# Editing a minibinder against a PNKP phosphatase domain

The surface covered by this binder was a patch of loops and short strands, where exposed phenylalanines lay among aspartates and accessible backbone groups. It belonged to a polynucleotide kinase PNKP phosphatase domain-containing protein from Alphaproteobacteria.

Target sequence: MERNVRFAEHAFPREKNLLKRKNHSAGIRFIDIIFDIDGTILDISHRVKFALQNPKDWKSFYSNMDADQPIEEICTLLKSLIKDDTNQILFCTGRVEDYRKKTIEQINKILKGCKYFDIDSFLYMRPKGDLRKDFMVKRDLYNKMINDGFDPVLVFEDKATVVEMWQELGLKCLKVTGA

Starting 94-residue minibinder: MKVKFAKTKEDAIELVKELLKDFLKSEVSLEVKAINSKDGGKGFNGVAKLTNLDTGKVYNVNARLKALDGFLFVKIKLRNDEEIFDLYYEFELE

The two are predicted to dock like this:
């Protein structure tokens, strides 16, 4: 590696957070983007009834995942954003970790043709046994993203209570409707 | 000022490690947690755990590289509970 001292010292942090605002040089901006799954990239309307009934039928809710359909307009946007390698996509879902493998299979199907994308490393899911409401779970998942080194600024989300939570965290949140 | 970059995950990791050794003026251990590569190796985004072997301090690292128009742009964030560093580098590609 050649010596980079002249450029590196110019870029060294003078204050811990000021360089973040100055590091948009040459029109290149690196951003992290959160995508929700259910109701955002996958239409789950065919199985939502199992989560709405009393008592809830979680077994049927999850066992019908194979019939989920991509929300084509949002998936097109997702693929377009992934093609720009200055963007990092993070998936954040209220789905329980028990369905991690199936969830990855569904995302891979949507993202067919995306080279070198390791979905497992960028997928954040509800811990096994965590029965709290989605917004509580996703707030904890956001904190995990921060601790892992990500810095999300933009979110695609369909559920109103979760949208409110993202906005409270200071993120720009695009609410997906009509799913 | 100039850098050779083979546009592989391995070279991205090595470059980031060398930049962090230089910034910290210390030997480091870099444990890659995840790395994503797109556009034929023109872009990389990765997260890792860094240990400063001289001080024992541990950081989470997010590093992003983009090769565009004969330049390599590198952004690195180091953070832990005490410190946050945002680093930015521009190199001419050889």
């Amino acid at each position: 590696m050649e010596r980079n001292v002249r450029f590196a010292e110019h870029a060294f942090p003078r204050e811990k957070n000021l360089l973040k605002r100055k590091n948009h040089s040459a029109g290149i901006r690196f951003i992290d983007i959160i995508f929700d799954i259910d109701g955002t990239i996958l239409d789950i309307s065919h199985r939502v009834k199992f989560a709405l009934q009393n008592p809830k039928d979680w077994k049927s809710f999850y066992s019908n995942m194979d019939a989920d359909q991509p929300i084509e307009e949002i998936c097109t946007l997702l693929k377009s954003l992934i093609k720009d390698d200055t963007n990092q996509i993070l998936f954040c879902t209220g789905r329980v970790e028990d369905y991690r493998k199936k969830t990855i299979e569904q995302i891979n199907k949507i993202l067919k043709g995306c080279k070198y994308f390791d979905i497992d490393s960028f997928l954040y899911m509800r811990p096994k046994g965590d029965l709290r409401k989605d917004f509580m779970v996703k707030r904890d998942l956001y904190n995990k993203m921060i601790n892992d080194g990500f810095d999300p600024v933009l979110v695609f989300e369909d559920k109103a209570t979760v949208v409110e939570m993202w906005q409270e965290l200071g993120l720009k949140c695009l609410k997906v409707t009509g799913a | 000022m100039k850098v050779k970059f083979a546009k592989t995950k391995e070279d991205a990791i090595e470059l980031v490690k060398e930049l962090l050794k230089d910034f910290l003026k210390s030997e480091v251990s870099l444990e890659v947690k995840a790395i994503n590569s797109k556009d034929g190796g023109k872009g990389f985004n990765g997260v890792a755990k860094l240990t400063n072997l001289d001080t024992g301090k541990v950081y989470n690292v997010n590093a992003r590289l983009k090769a565009l128009d004969g330049f390599l742009f590198v952004k690195i964030k180091l953070r832990n509970d005490e410190e946050i560093f945002d680093l930015y580098y521009e190199f001419e590609l050889e």

All structures and outcomes here were computed with a structural model, so they are plausible but unmeasured.

The binder began with its strands laid across the patch. Its R64, K66 and K75 gathered around target F30, and its V47 rested against target F150. Binder R64, K66 and K77 formed salt bridges with target D32, D85 and D151, respectively. Each mutant was compared with the baseline, the best design up to that point.

## 1. N36D and L68A

Together, N36D and L68A left predicted affinity about the same. In strand 1, binder D36 kept target F122, added Y116 and F117, and hydrogen-bonded to the D118 backbone. In strand 3, alanine gave up a faint contact with target I28. Gain and loss may have cancelled, and neither edit was kept.

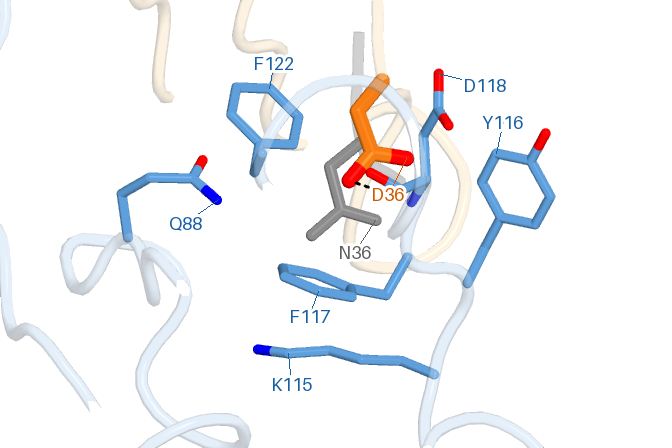
N36D near target Y116, F117, D118 and F122, with the old side chain gray, the new one orange and target residues blue. Each close-up shows one of several predicted models, with close polar atoms joined by dashes; the text counts only contacts that most of the models share.

## 2. K33W

With K33W, predicted affinity decreased. The strand 1 lysine had only grazed target S121 and D148, and the mutant could not be placed reliably. A rigid indole may have been too bulky there.

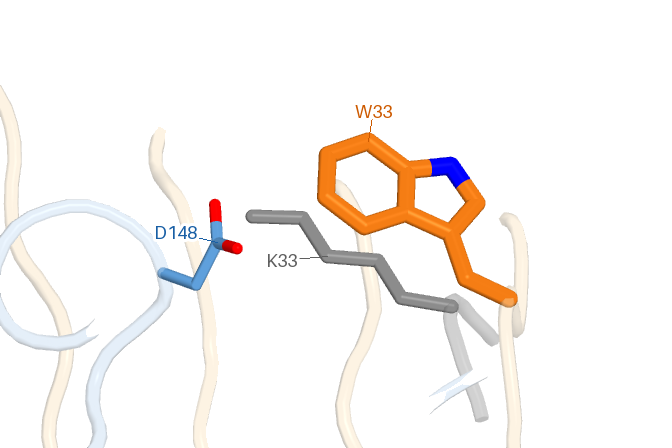
K33W beside target D148.

## 3. L68H

L68H increased predicted affinity and became the baseline. Where leucine had brushed target I28, histidine settled against it, perhaps because a flat ring fitted better. The binder also shifted: its A34 and N36 met target D118, with N36 bonding to the backbone there and leaving target F122.

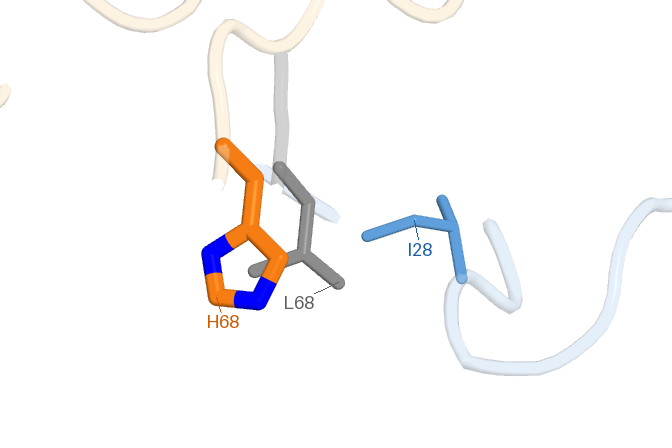
L68H beside target I28.

## 4. K38R

K38R made no appreciable difference to predicted affinity and was dropped. The loop lysine had touched target I82, K83, D85 and Y116. Arginine kept the hydrogen bond to the target's I82 backbone, added another at N87 and a salt bridge with D85, but left K83 and Y116, apparently an even trade.

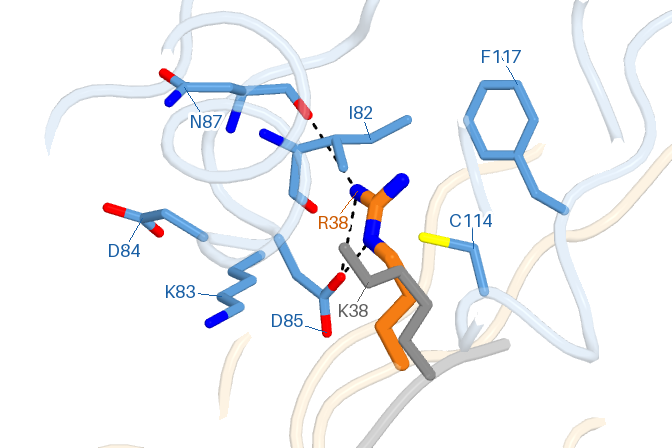
K38R among target I82, K83, D85 and N87.

## 5. N60R and R64H

Combining N60R and R64H in strand 3 decreased predicted affinity sharply and left no dependable pose. Binder N60 had bonded to the target's N147 backbone, while R64 had paired with target D32 and bonded to the I31 and T86 backbones. Histidine, shorter and mostly neutral, probably could not replace that guanidinium network, though N60R may also have contributed.

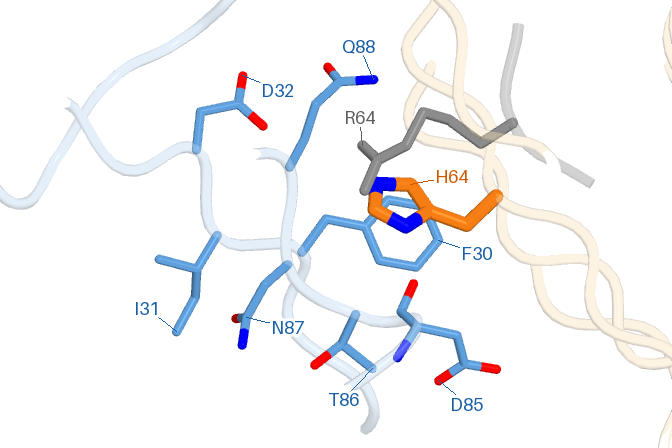
R64H with target F30, I31, D32 and T86.

## 6. E82A and E83L

Predicted affinity decreased with E82A and E83L, at the entrance to strand 5. Neither glutamate had held a steady contact. Alanine now skimmed target F12, P13 and R14, and leucine met target A11. However, binder R64 lost its backbone hydrogen bonds, which may have outweighed these additions.

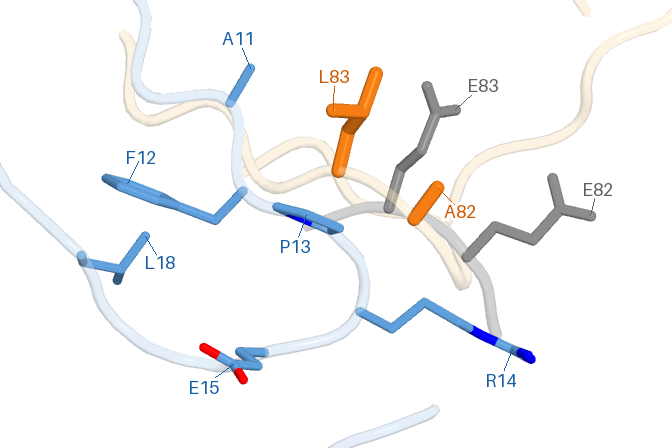
E82A and E83L near target A11, F12, P13 and R14.

## 7. K2Y and F73M

K2Y with F73M caused a large decrease in predicted affinity. Binder position 2 had no steady partner before or after. In strand 4, F73 had lain against target I28 and F30, whereas methionine held neither and the binder adopted a different pose. Losing the ring seemed the likelier cause, but it was not tested alone.

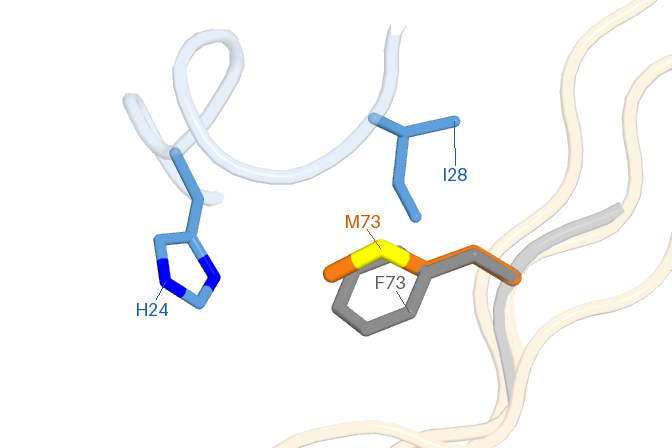
F73M near target H24 and I28, with the old binder overlaid on the new pose.

## 8. M1Q and G43Y

For M1Q plus G43Y, predicted affinity decreased steeply. The binder's first residue stayed off the interface. In strand 2, the G43 backbone had hydrogen-bonded to target D85, and tyrosine exchanged that bond for packing against target F30 and D85. Its bulk may have displaced the sheet, since binder N60 and N62 slipped off target D148 and F150.

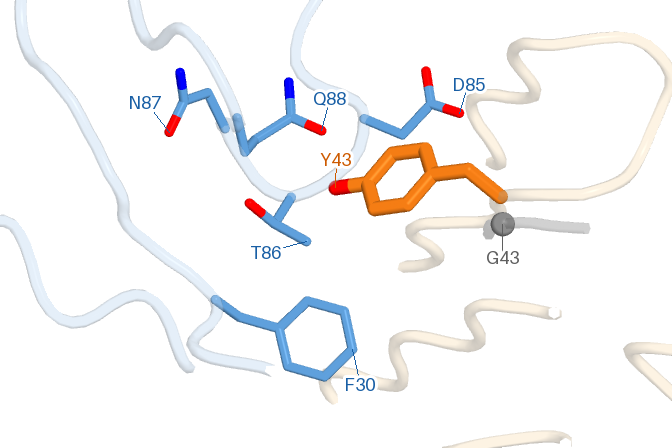
G43Y beside target F30 and D85.

## 9. F85M

F85M decreased predicted affinity. This strand 5 position had no stable target contact in either baseline or mutant, so direct contacts did not explain the result. The pose moved, separating binder R64 from target Q88.

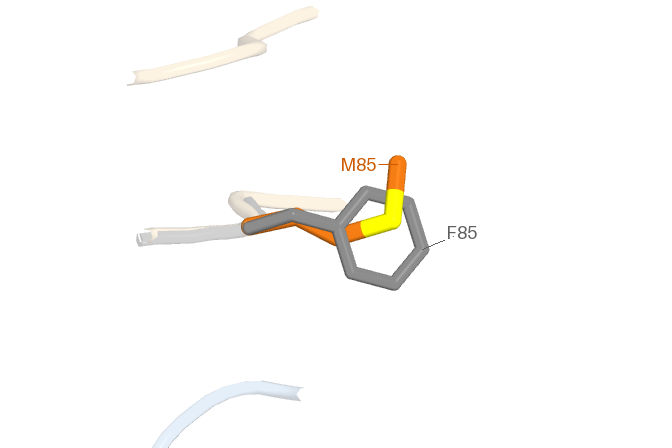
F85M, with the old binder overlaid on the new pose and no target residue close enough to draw.

## 10. N36E and Y89V

A large decrease in predicted affinity followed N36E and Y89V. Glutamate touched target F117 but lost asparagine's hold on target D118, perhaps being too long for the backbone bond that aspartate had managed. In strand 5, valine only brushed target F7, where tyrosine had packed. Either loss could have mattered.

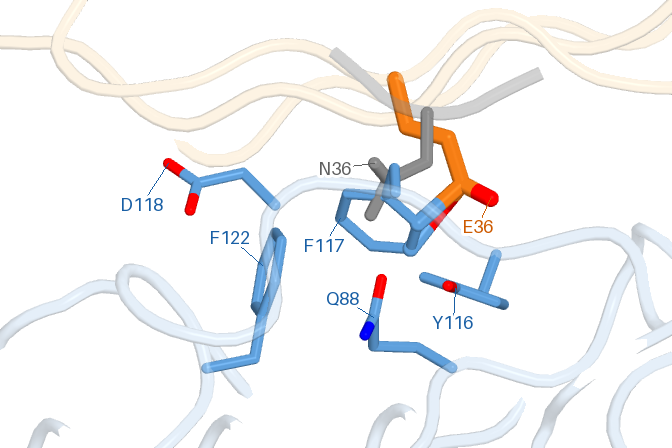
N36E near target F117, D118 and F122.

## 11. K42N and N45G

Predicted affinity held roughly steady with K42N and N45G, and the baseline stayed. Binder loop position 42 still grazed target D85, while glycine in strand 2 gave up contact with target Q88. That contact was seemingly dispensable, or was offset by a new hydrogen bond from binder R79 to target N147.

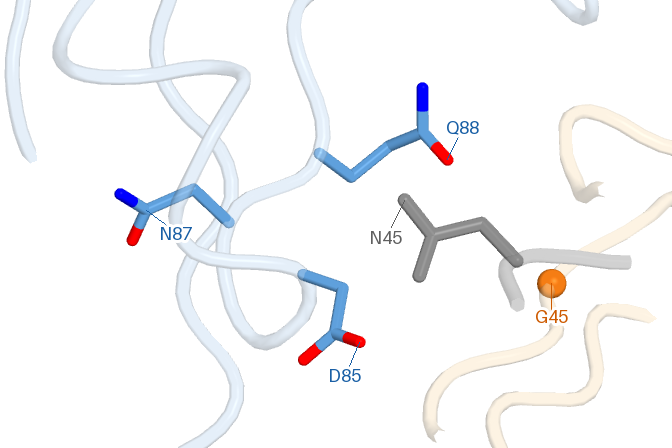
N45G with target D85, N87 and Q88.

## 12. I84L

With I84L, predicted affinity decreased. Neither isomer engaged the target steadily from strand 5, but binder R64 lost its hold on target I31, T86 and Q88. The altered branching may have acted indirectly, through the seating of the sheet.

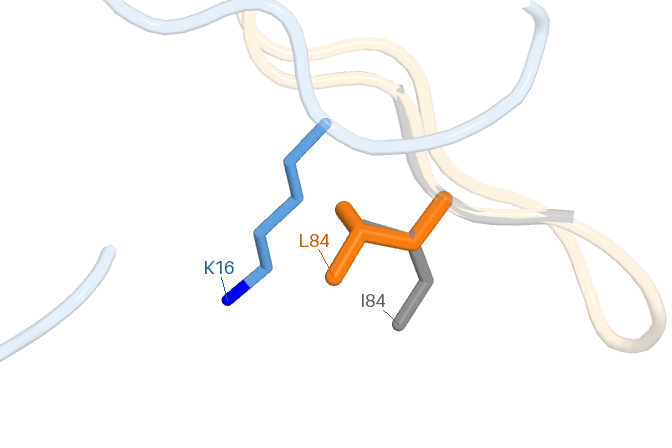
I84L near target K16, with the old binder overlaid on the new pose.

## 13. N45D

N45D greatly decreased predicted affinity. Aspartate still touched target Q88, and although binder K38 lost its bond to target I82, mutant 11 had tolerated that loss. Charge was the more plausible explanation, since the edit put a carboxylate near target D85.

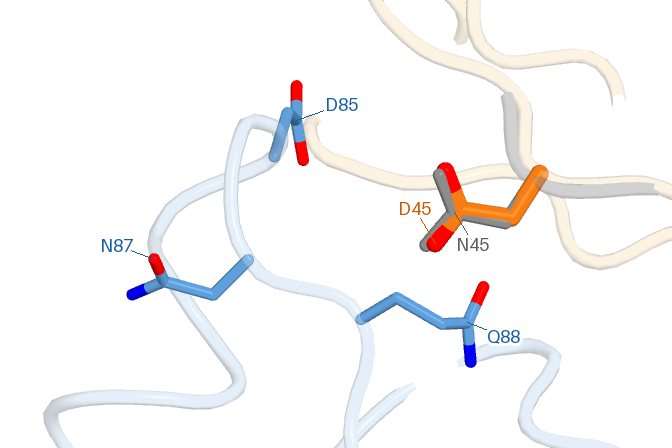
N45D near target D85, N87 and Q88, with the old binder overlaid on the new pose.

## 14. N62Q

Predicted affinity decreased with N62Q. The strand 3 asparagine had bonded to target Q88 and lain against G149 and F150. Glutamine left these to bond with target D32, the partner of binder R64, which itself lost its bond to target I31. The extra methylene probably overshot the site.

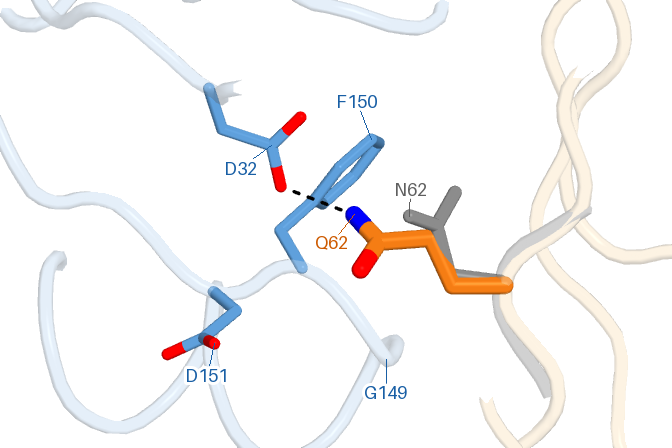
N62Q with target D32, G149 and F150, the old binder overlaid on the new pose.

## 15. G46S

G46S led to a decrease in predicted affinity. The strand 2 glycine had made glancing contact with target Q88, which both serine and binder R64 then lost. These small changes explained little, though a side chain here may have strained the sheet.

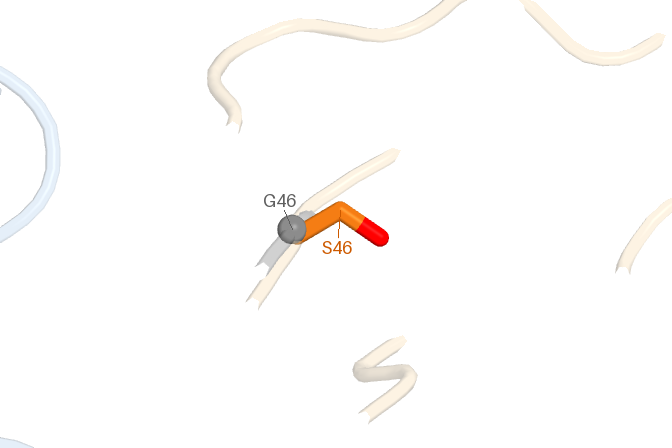
G46S, with no target residue close enough to draw.

## 16. S37L and I84M

Pairing S37L with I84M decreased predicted affinity substantially. In the loop, leucine retained only a light touch on target K115, while methionine skimmed target E15, K16 and N17. Binder R64 again lost its backbone hydrogen bonds, a possible cause that could not be assigned to either edit.

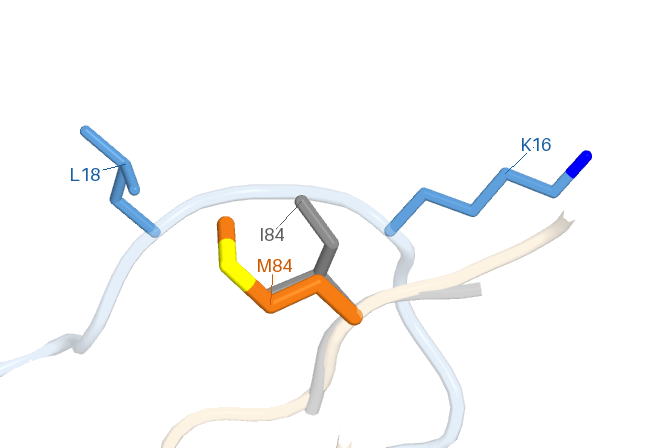
I84M near target K16 and L18, with the old binder overlaid on the new pose.

## 17. K38Q

Predicted affinity increased with K38Q, which joined L68H in the baseline. Glutamine left target I82 and Y116 for C114 and K115, hydrogen-bonding to the K115 backbone. The backbones of binder Q38 and D39 now bonded to target D85 in place of binder G43. A neutral amide may have sat more comfortably between target K83 and K115 than lysine or arginine.

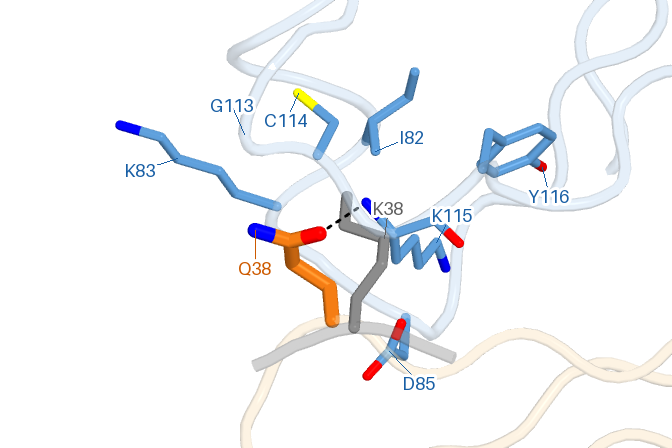
K38Q among target K83, D85, C114 and K115.

## 18. N62T and I84V

N62T and I84V together increased predicted affinity, and both were kept. Threonine gave up the bond to target Q88 but retained the G149 backbone bond and the packing against G149 and F150. Valine just reached target R14. Binder K77 regained its salt bridge with target D151, although binder D86 also approached that acid. Compact threonine may have suited the site, but neither edit was tested alone.

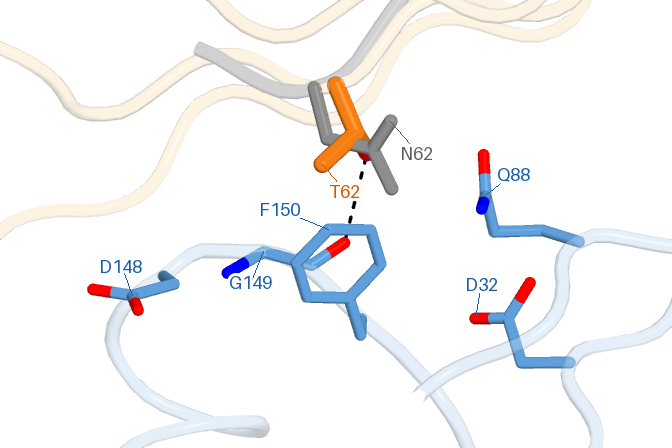
N62T beside target Q88, G149 and F150.

## The final design and what the target wants

The best design was mutant 18, carrying K38Q, N62T, L68H and I84V, with a large increase in predicted affinity over the start.

Final sequence: MKVKFAKTKEDAIELVKELLKDFLKSEVSLEVKAINSQDGGKGFNGVAKLTNLDTGKVYNVTARLKAHDGFLFVKIKLRNDEEVFDLYYEFELE

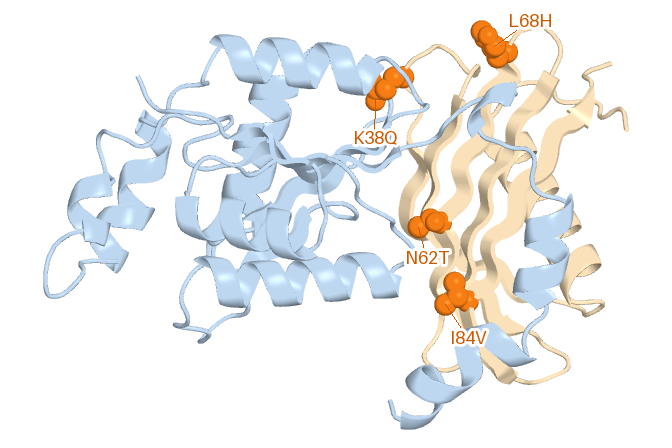
The final complex, with the target pale blue, the binder pale orange and side chains changed from the start as orange spheres.

The predictions favored a sheet that surrounded target F30 with long basic side chains at binder positions 64, 66 and 75. In the final model, binder R64, K66 and K77 paired with target D32, D84 and D151. R64 appeared central, as predicted affinity decreased whenever its backbone hydrogen bonds were lost. Rings at binder positions 68 and 73 covered target I28, while the small nonpolar A34 and V47 lay over the target's F122 and F150 patch.

Around this center, the model preferred neutral polar residues sized to reach the target's backbone: asparagine at binder positions 36, 45 and 60, glutamine at 38, and a short side chain such as threonine at 62. It disfavored an acid at 45, tryptophan at 33, serine at 46 and extra length at 62. Paired edits also cast doubt on bulk at 43, glutamate at 36 and replacing R64 or F73. Even positions 84 and 85, with little direct contact, were sensitive to conservative edits in these predictions.